The target was a PepSY domain-containing protein.

Target sequence: MKTLTALFTAATLAFAANAAFAKDVQPDEVVKLVNAKTIKSLDELKAAAVAKHPGATVTDSELEDEYGRYIYKVELRDAQNVEWDVDLDAKTGEVLKDARDN

Starting nanobody, numbered sequentially along the chain rather than by an antibody scheme: QVQLVETGGGLVQAGGSLRLSCVASGGTGRIYSNGWFRQAPGKERDFVAGIAWLDGSTYYQDSVKGRFTISRDNAKNTVYLQMNSLKPEDTAVYYCKAKVYISGVYPRKVHVWGRGTLVTVSS

All structures and binding effects described here were computed, and none was measured.

## Variant 1: Y59L

Per the model, Y59L moved binding downward relative to the starting design. The binder's Tyr59, in CDR2, had hydrogen-bonded to target Lys46 and Ser61 and rested against Lys46, Val58, Thr59 and Asp60. With leucine, the complex could not be placed reliably. Leucine has neither a broad ring nor a hydroxyl, so it probably suited this partly polar surface poorly.

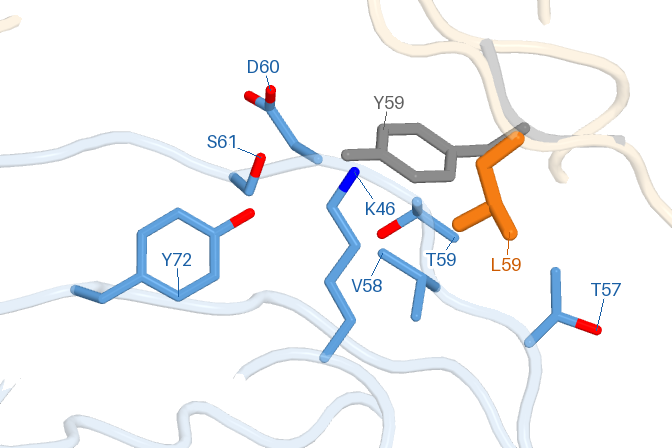
Y59L overlaid on the earlier pose near target Lys46, Val58 and Ser61, with the old side chain gray, the new one orange and target residues blue. Only one of the repeated predictions is pictured each time, with dashes for its possible hydrogen bonds; the text counts only contacts that most of the models share.

## Variant 2: L54F, Y101N, P107Y, V110I

Our model suggested that L54F, Y101N, P107Y and V110I together enhanced recognition of the target. In CDR2, Leu54 had touched target Val30, Glu62 and Leu63. Phe54 kept these and added Leu42, Ser61 and Tyr72, as though its larger ring filled out a mostly hydrophobic patch. In CDR3, Tyr107 met target Ala22 and Lys23, where proline had made no lasting contact. Positions 101 and 110 had no stable partner before or after.

The pose shifted, and the binder's Asp55 lost its salt bridge to target Lys46. No single mutation could be credited from this comparison, and all four were carried forward as the running best.

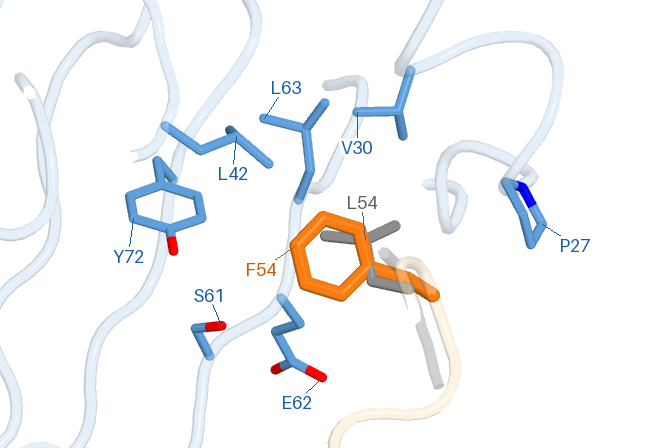
L54F beside target Val30, Leu42, Leu63 and Tyr72.

## Variant 3: D55Q, Y59D

The D55Q/Y59D mutant was expected to bind far less avidly than the running best, and its position on the target was uncertain. In CDR2, Asp55 had leaned on target Leu42, while Tyr59 had linked Lys46 to the strand spanning Val58 to Ser61. Aspartate at 59 removed the ring and put a negative charge near target Asp60. That was a plausible cause, though it could not be separated from D55Q.

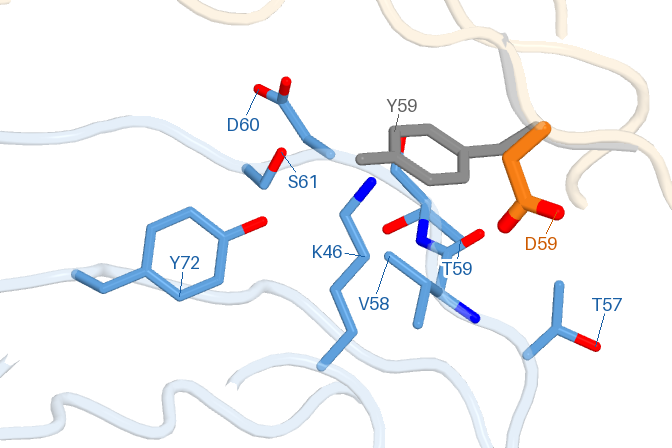
Y59D superimposed on the earlier pose, near target Lys46, Asp60 and Ser61.

## Variant 4: Y59I, Y106L, K109Q, H111Y

Modeling suggested that Y59I, Y106L, K109Q and H111Y greatly loosened binding versus the running best. No dependable arrangement emerged. Isoleucine could not reproduce the side-chain hydrogen bonding of Tyr59, and neutral glutamine could not replace the salt bridges from CDR3's Lys109 to target Asp24, Glu62 and Glu64. Either loss might have sufficed. The binder's His111 had only grazed target Glu75, and Tyr106 had lacked a consistent partner.

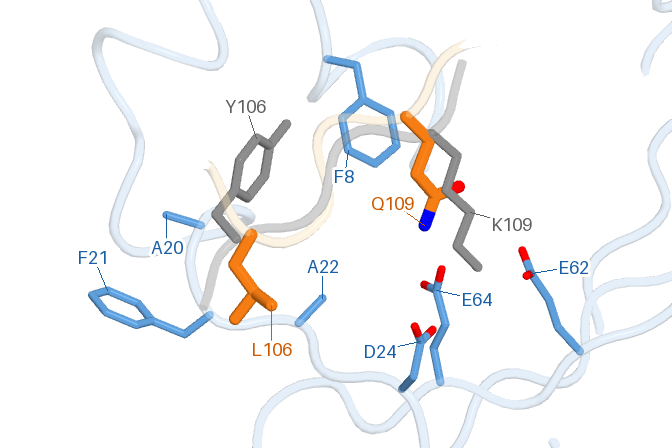
K109Q and Y106L laid onto the earlier pose, with target Ala20, Asp24, Glu62 and Glu64.

## Variant 5: K109L

Set against the running best, K109L was predicted to underperform by a wide margin. The binder's Lys109 had lain along target Glu62 and offered its positive charge to Asp24, Glu62 and Glu64. Leucine kept a hydrocarbon chain but dropped the charge, and the model found no convincing complex. This single mutation suggested that the acidic cluster needed a positive partner.

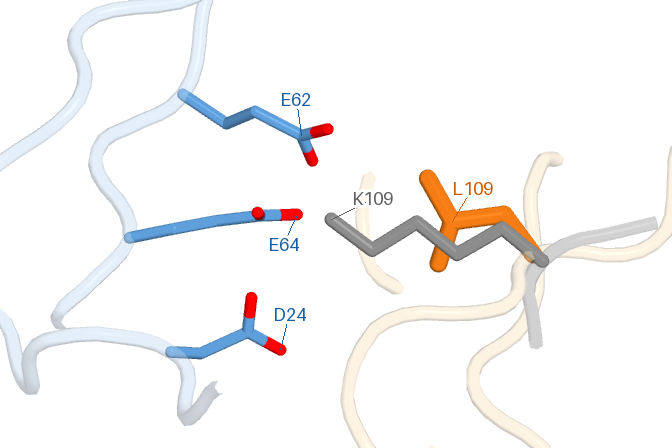
K109L overlaid on the earlier pose beside target Asp24, Glu62 and Glu64.

## Variant 6: S33Y, F54H, D55Q, Y59E

With S33Y, F54H, D55Q and Y59E, the complex was predicted to form much less readily, and its geometry was unresolved. Ser33 in CDR1 had hydrogen-bonded to target Asp60, where a bulky tyrosine may not have fitted. Histidine made position 54 more polar beside hydrophobic residues, glutamine altered the Asp55 side chain next to target Leu42, and glutamate replaced the Tyr59 ring with a charge near Asp60. The blame could not be divided among them.

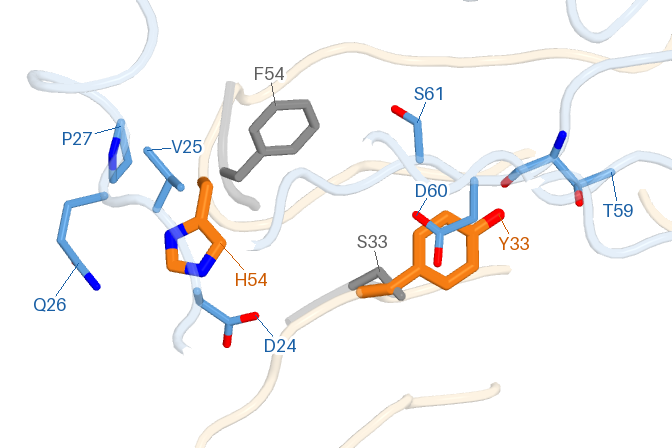
F54H and S33Y placed on the earlier pose, near target Pro27, Asp60 and Ser61.

## Variant 7: D55Y

According to the model, D55Y sent binding sharply downward from the running best. The binder's Asp55 had touched only target Leu42, yet tyrosine left no trustworthy binding mode. The ring may have crowded the site, or the negative charge may still have helped near target Lys46 without a salt bridge. The contacts did not settle which.

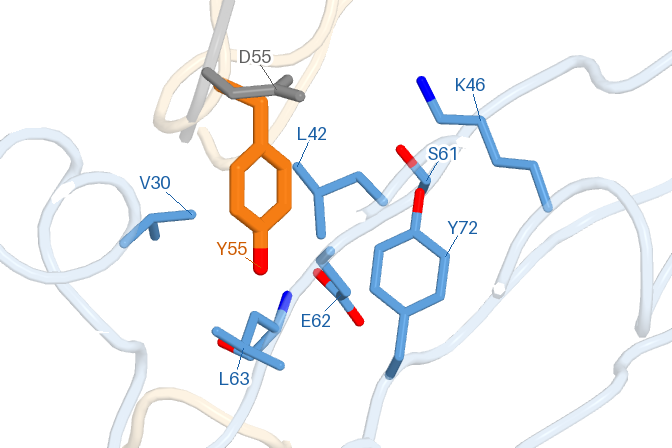
D55Y superimposed on the earlier pose near target Leu42 and Lys46.

## Variant 8: Y59L

Our model suggested that Y59L, now made in the Phe54-containing running best, severely hindered recognition. Tyr59 had retained its hydrogen bonds to target Lys46 and Ser61 and its fit along Val58 to Asp60, and leucine again left the placement in doubt. The earlier gains apparently could not compensate for losing this tyrosine.

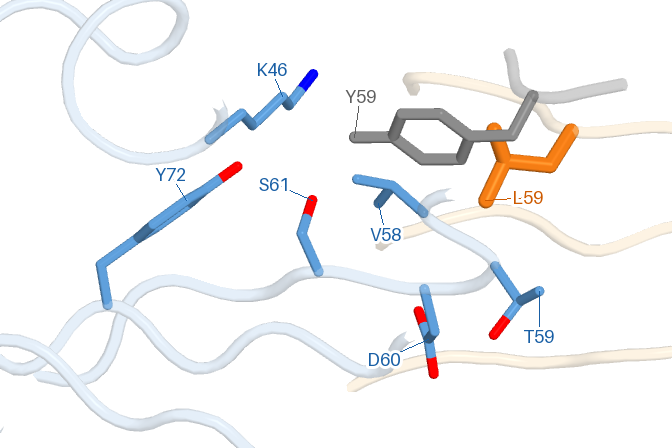
Y59L with target Lys46, Val58, Thr59, Asp60 and Ser61.

## Variant 9: F54A

The F54A mutant was expected to bind less avidly than the running best. Alanine only brushed target Pro27, Val30, Glu62 and Leu63, and no longer reached Leu42, Ser61 or Tyr72. The binder's Asp55 regained its salt bridge to target Lys46, but this seemingly did not repay the loss of the ring's hydrophobic contact.

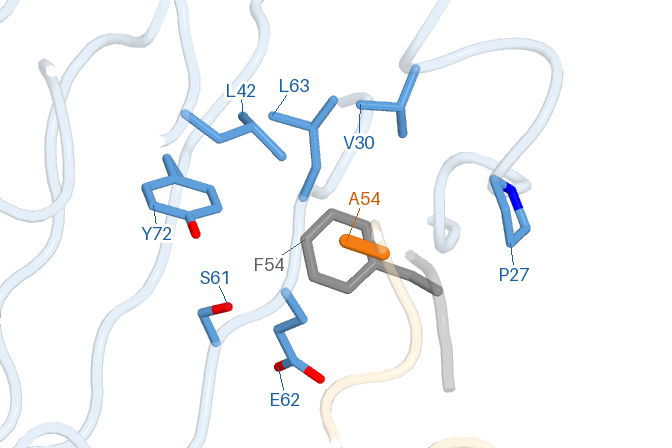
F54A near target Pro27, Val30, Leu42, Leu63 and Tyr72.

## Variant 10: W53Y, Y106M

Modeling indicated that W53Y with Y106M loosened binding considerably versus the running best. Trp53 in CDR2 had rested on target Pro27, whereas Tyr106 in CDR3 had held no persistent contact. Both positions received smaller side chains, and the binder could not be docked with confidence. Reduced contact with Pro27 or a change in CDR3 shape was possible, but neither was isolated.

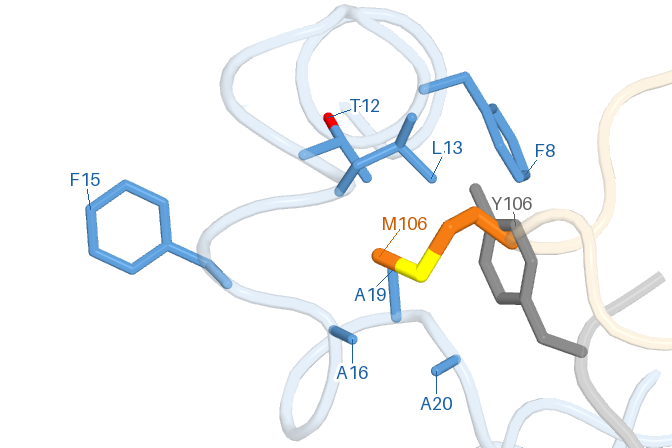
Y106M laid onto the earlier pose near target Phe8, Ala16 and Ala20.

## Variant 11: Y106K

Y106K was predicted to fall far short of the running best. The binder's Tyr106 had no regular target partner, so lost contacts did not explain why lysine left the complex ill defined. The aromatic ring may have supported the CDR3 loop, or a charge may have been unwelcome near the target's hydrophobic N-terminal stretch.

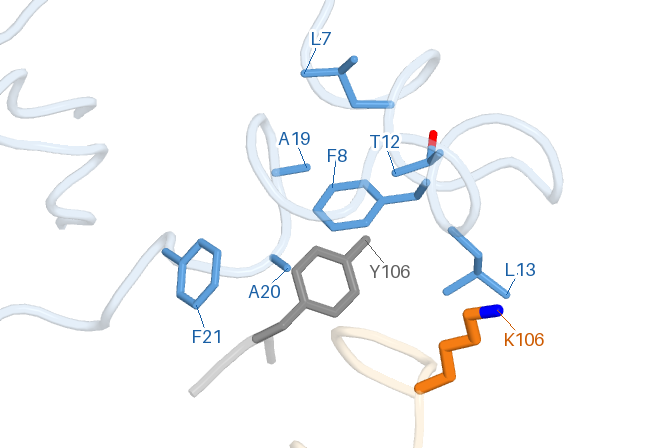
Y106K overlaid on the earlier pose near target Phe8, Leu13 and Phe21.

## Variant 12: Y32M, S57F

After Y32M and S57F, the complex was expected to form far less readily than with the running best. Tyr32 in CDR1 had lain against target Asp24, and Ser57 in CDR2 had hydrogen-bonded to Lys46. Methionine removed a ring, while phenylalanine exchanged a small hydroxyl for nonpolar bulk. No reliable orientation was found, and either mutation could have been responsible.

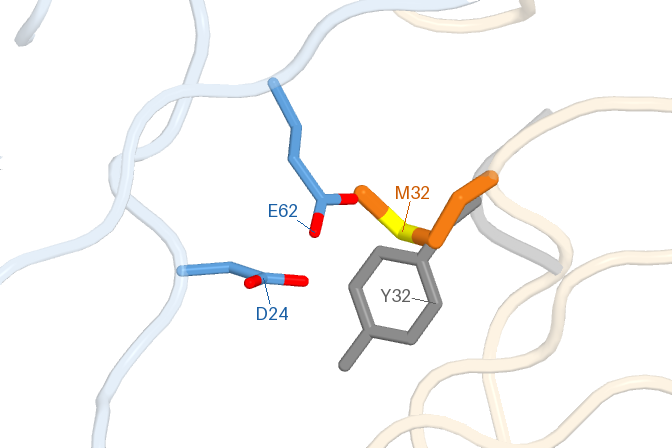
Y32M beside target Asp24 and Glu62.

## Variant 13: R108I

Per the model, R108I moved binding upward relative to the running best. Neither arginine nor isoleucine at this CDR3 position engaged the target consistently, and neighboring Lys109 lost its salt bridge to target Asp24. The contacts therefore did not explain the gain, although a branched side chain might have steadied the loop. R108I was carried into the new running best.

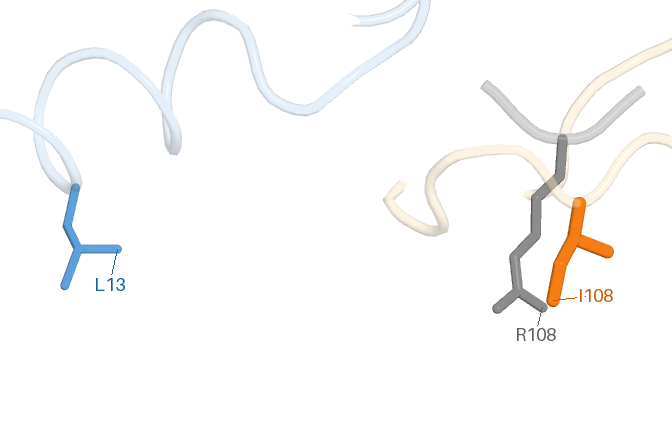
R108I with target Leu13.

## Variant 14: F54L

Our model suggested that F54L, restoring the original leucine, strongly hindered recognition compared with the running best. Leu54 kept target Val30, Glu62 and Leu63 but gave up Leu42, Ser61 and Tyr72. The binder's Trp53 gained contact with target Pro27, and Asp55 touched Leu42 and paired with Lys46. Meanwhile, binder Arg30 lost its contact and salt bridge with target Asp24, and Tyr106 parted from Ala20. This lone reversion supported phenylalanine as a contributor in its own right.

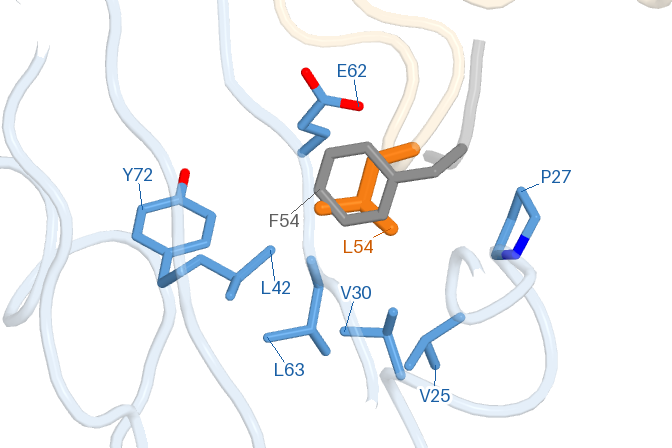
F54L among target Val30, Leu42, Leu63 and Tyr72.

## Variant 15: W53Y, G104W

The W53Y/G104W mutant was expected to bind more avidly than the running best. Trp53 had no lasting target contact in that design, and Tyr53 just skimmed target Pro27. Position 104 in CDR3 made no stable contact as glycine or tryptophan. Elsewhere, binder Asp55 gained contact with target Leu42 and Tyr107 with Lys23, while Tyr106 left Ala20.

The benefit may have been indirect, through loop shape. W53Y had also appeared in the unfavorable variant 10, so neither mutation could be credited alone. Both joined the running best.

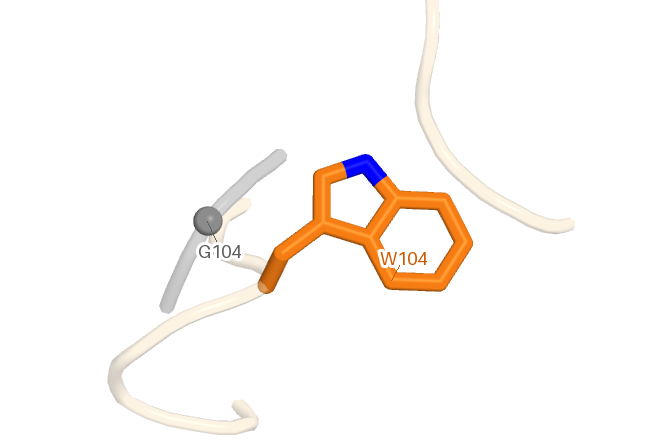
G104W with the old binder laid onto the new pose and no target residue close enough to draw.

## Variant 16: F54I

The modeled complex suggested that F54I greatly loosened binding versus the running best. Isoleucine touched target Val25, Val30 and Leu63 but lost Leu42, Ser61, Glu62 and Tyr72. The salt bridge from binder Asp55 to target Lys46 returned, while Tyr59 lost its close fit against Ser61. Hydrophobicity alone seemed insufficient without the flat ring. Size did not order the outcomes either, since alanine had cost less than leucine or isoleucine, albeit in a different background.

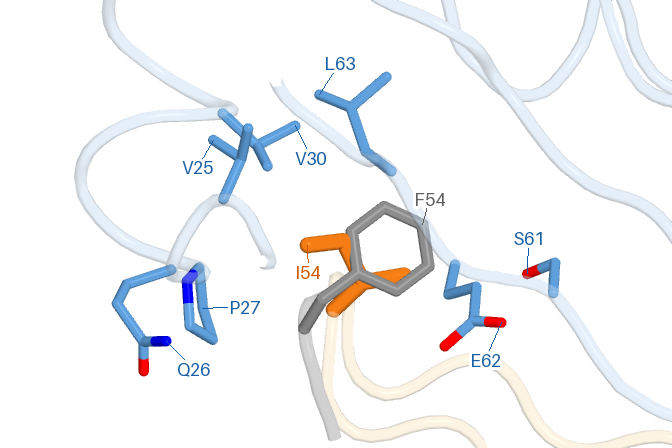
F54I near target Val25, Val30, Glu62 and Leu63.

## What the predictions favored

The best design overall was variant 15, carrying W53Y, L54F, Y101N, G104W, P107Y, R108I and V110I. It was predicted to bind far better than the start, with a confidently modeled interface.

Final sequence: QVQLVETGGGLVQAGGSLRLSCVASGGTGRIYSNGWFRQAPGKERDFVAGIAYFDGSTYYQDSVKGRFTISRDNAKNTVYLQMNSLKPEDTAVYYCKAKVNISWVYYIKIHVWGRGTLVTVSS

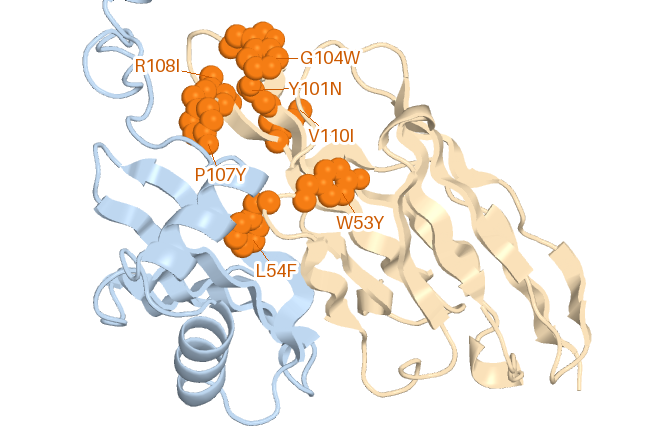
The final complex, with the target pale blue, the binder pale orange and side chains that differ from the start as orange spheres.

The predictions favored two aromatic anchors in CDR2: Phe54 in the patch lined by target Val30, Leu42, Leu63 and Tyr72, and Tyr59 along Val58 to Ser61, hydrogen-bonding to Lys46 and Ser61. They also favored positive charge facing the target's acidic strands. Binder Lys109 paired with Glu62 and Glu64, and Lys99, which was never varied, with Asp60, Glu62 and Glu75.

Around this core, small polar side chains supplied hydrogen bonds, from binder Ser33 to target Asp60 and from Ser57 to Lys46. Binder Tyr32 met target Asp24, and Tyr107 covered Ala22 to Asp24, hydrogen-bonding to the latter. In the framework, Phe47 rested on target Thr57 and Thr59, and Glu44 hydrogen-bonded to Asn81.

The clearest changes to avoid were aliphatic residues at binder position 54, leucine at 59 or 109, tyrosine at 55 and lysine at 106. Regaining the salt bridge from binder Asp55 to target Lys46 never made up for losing Phe54. CDR3 positions without steady contacts still moved predicted binding in both directions, so they could not be treated as neutral.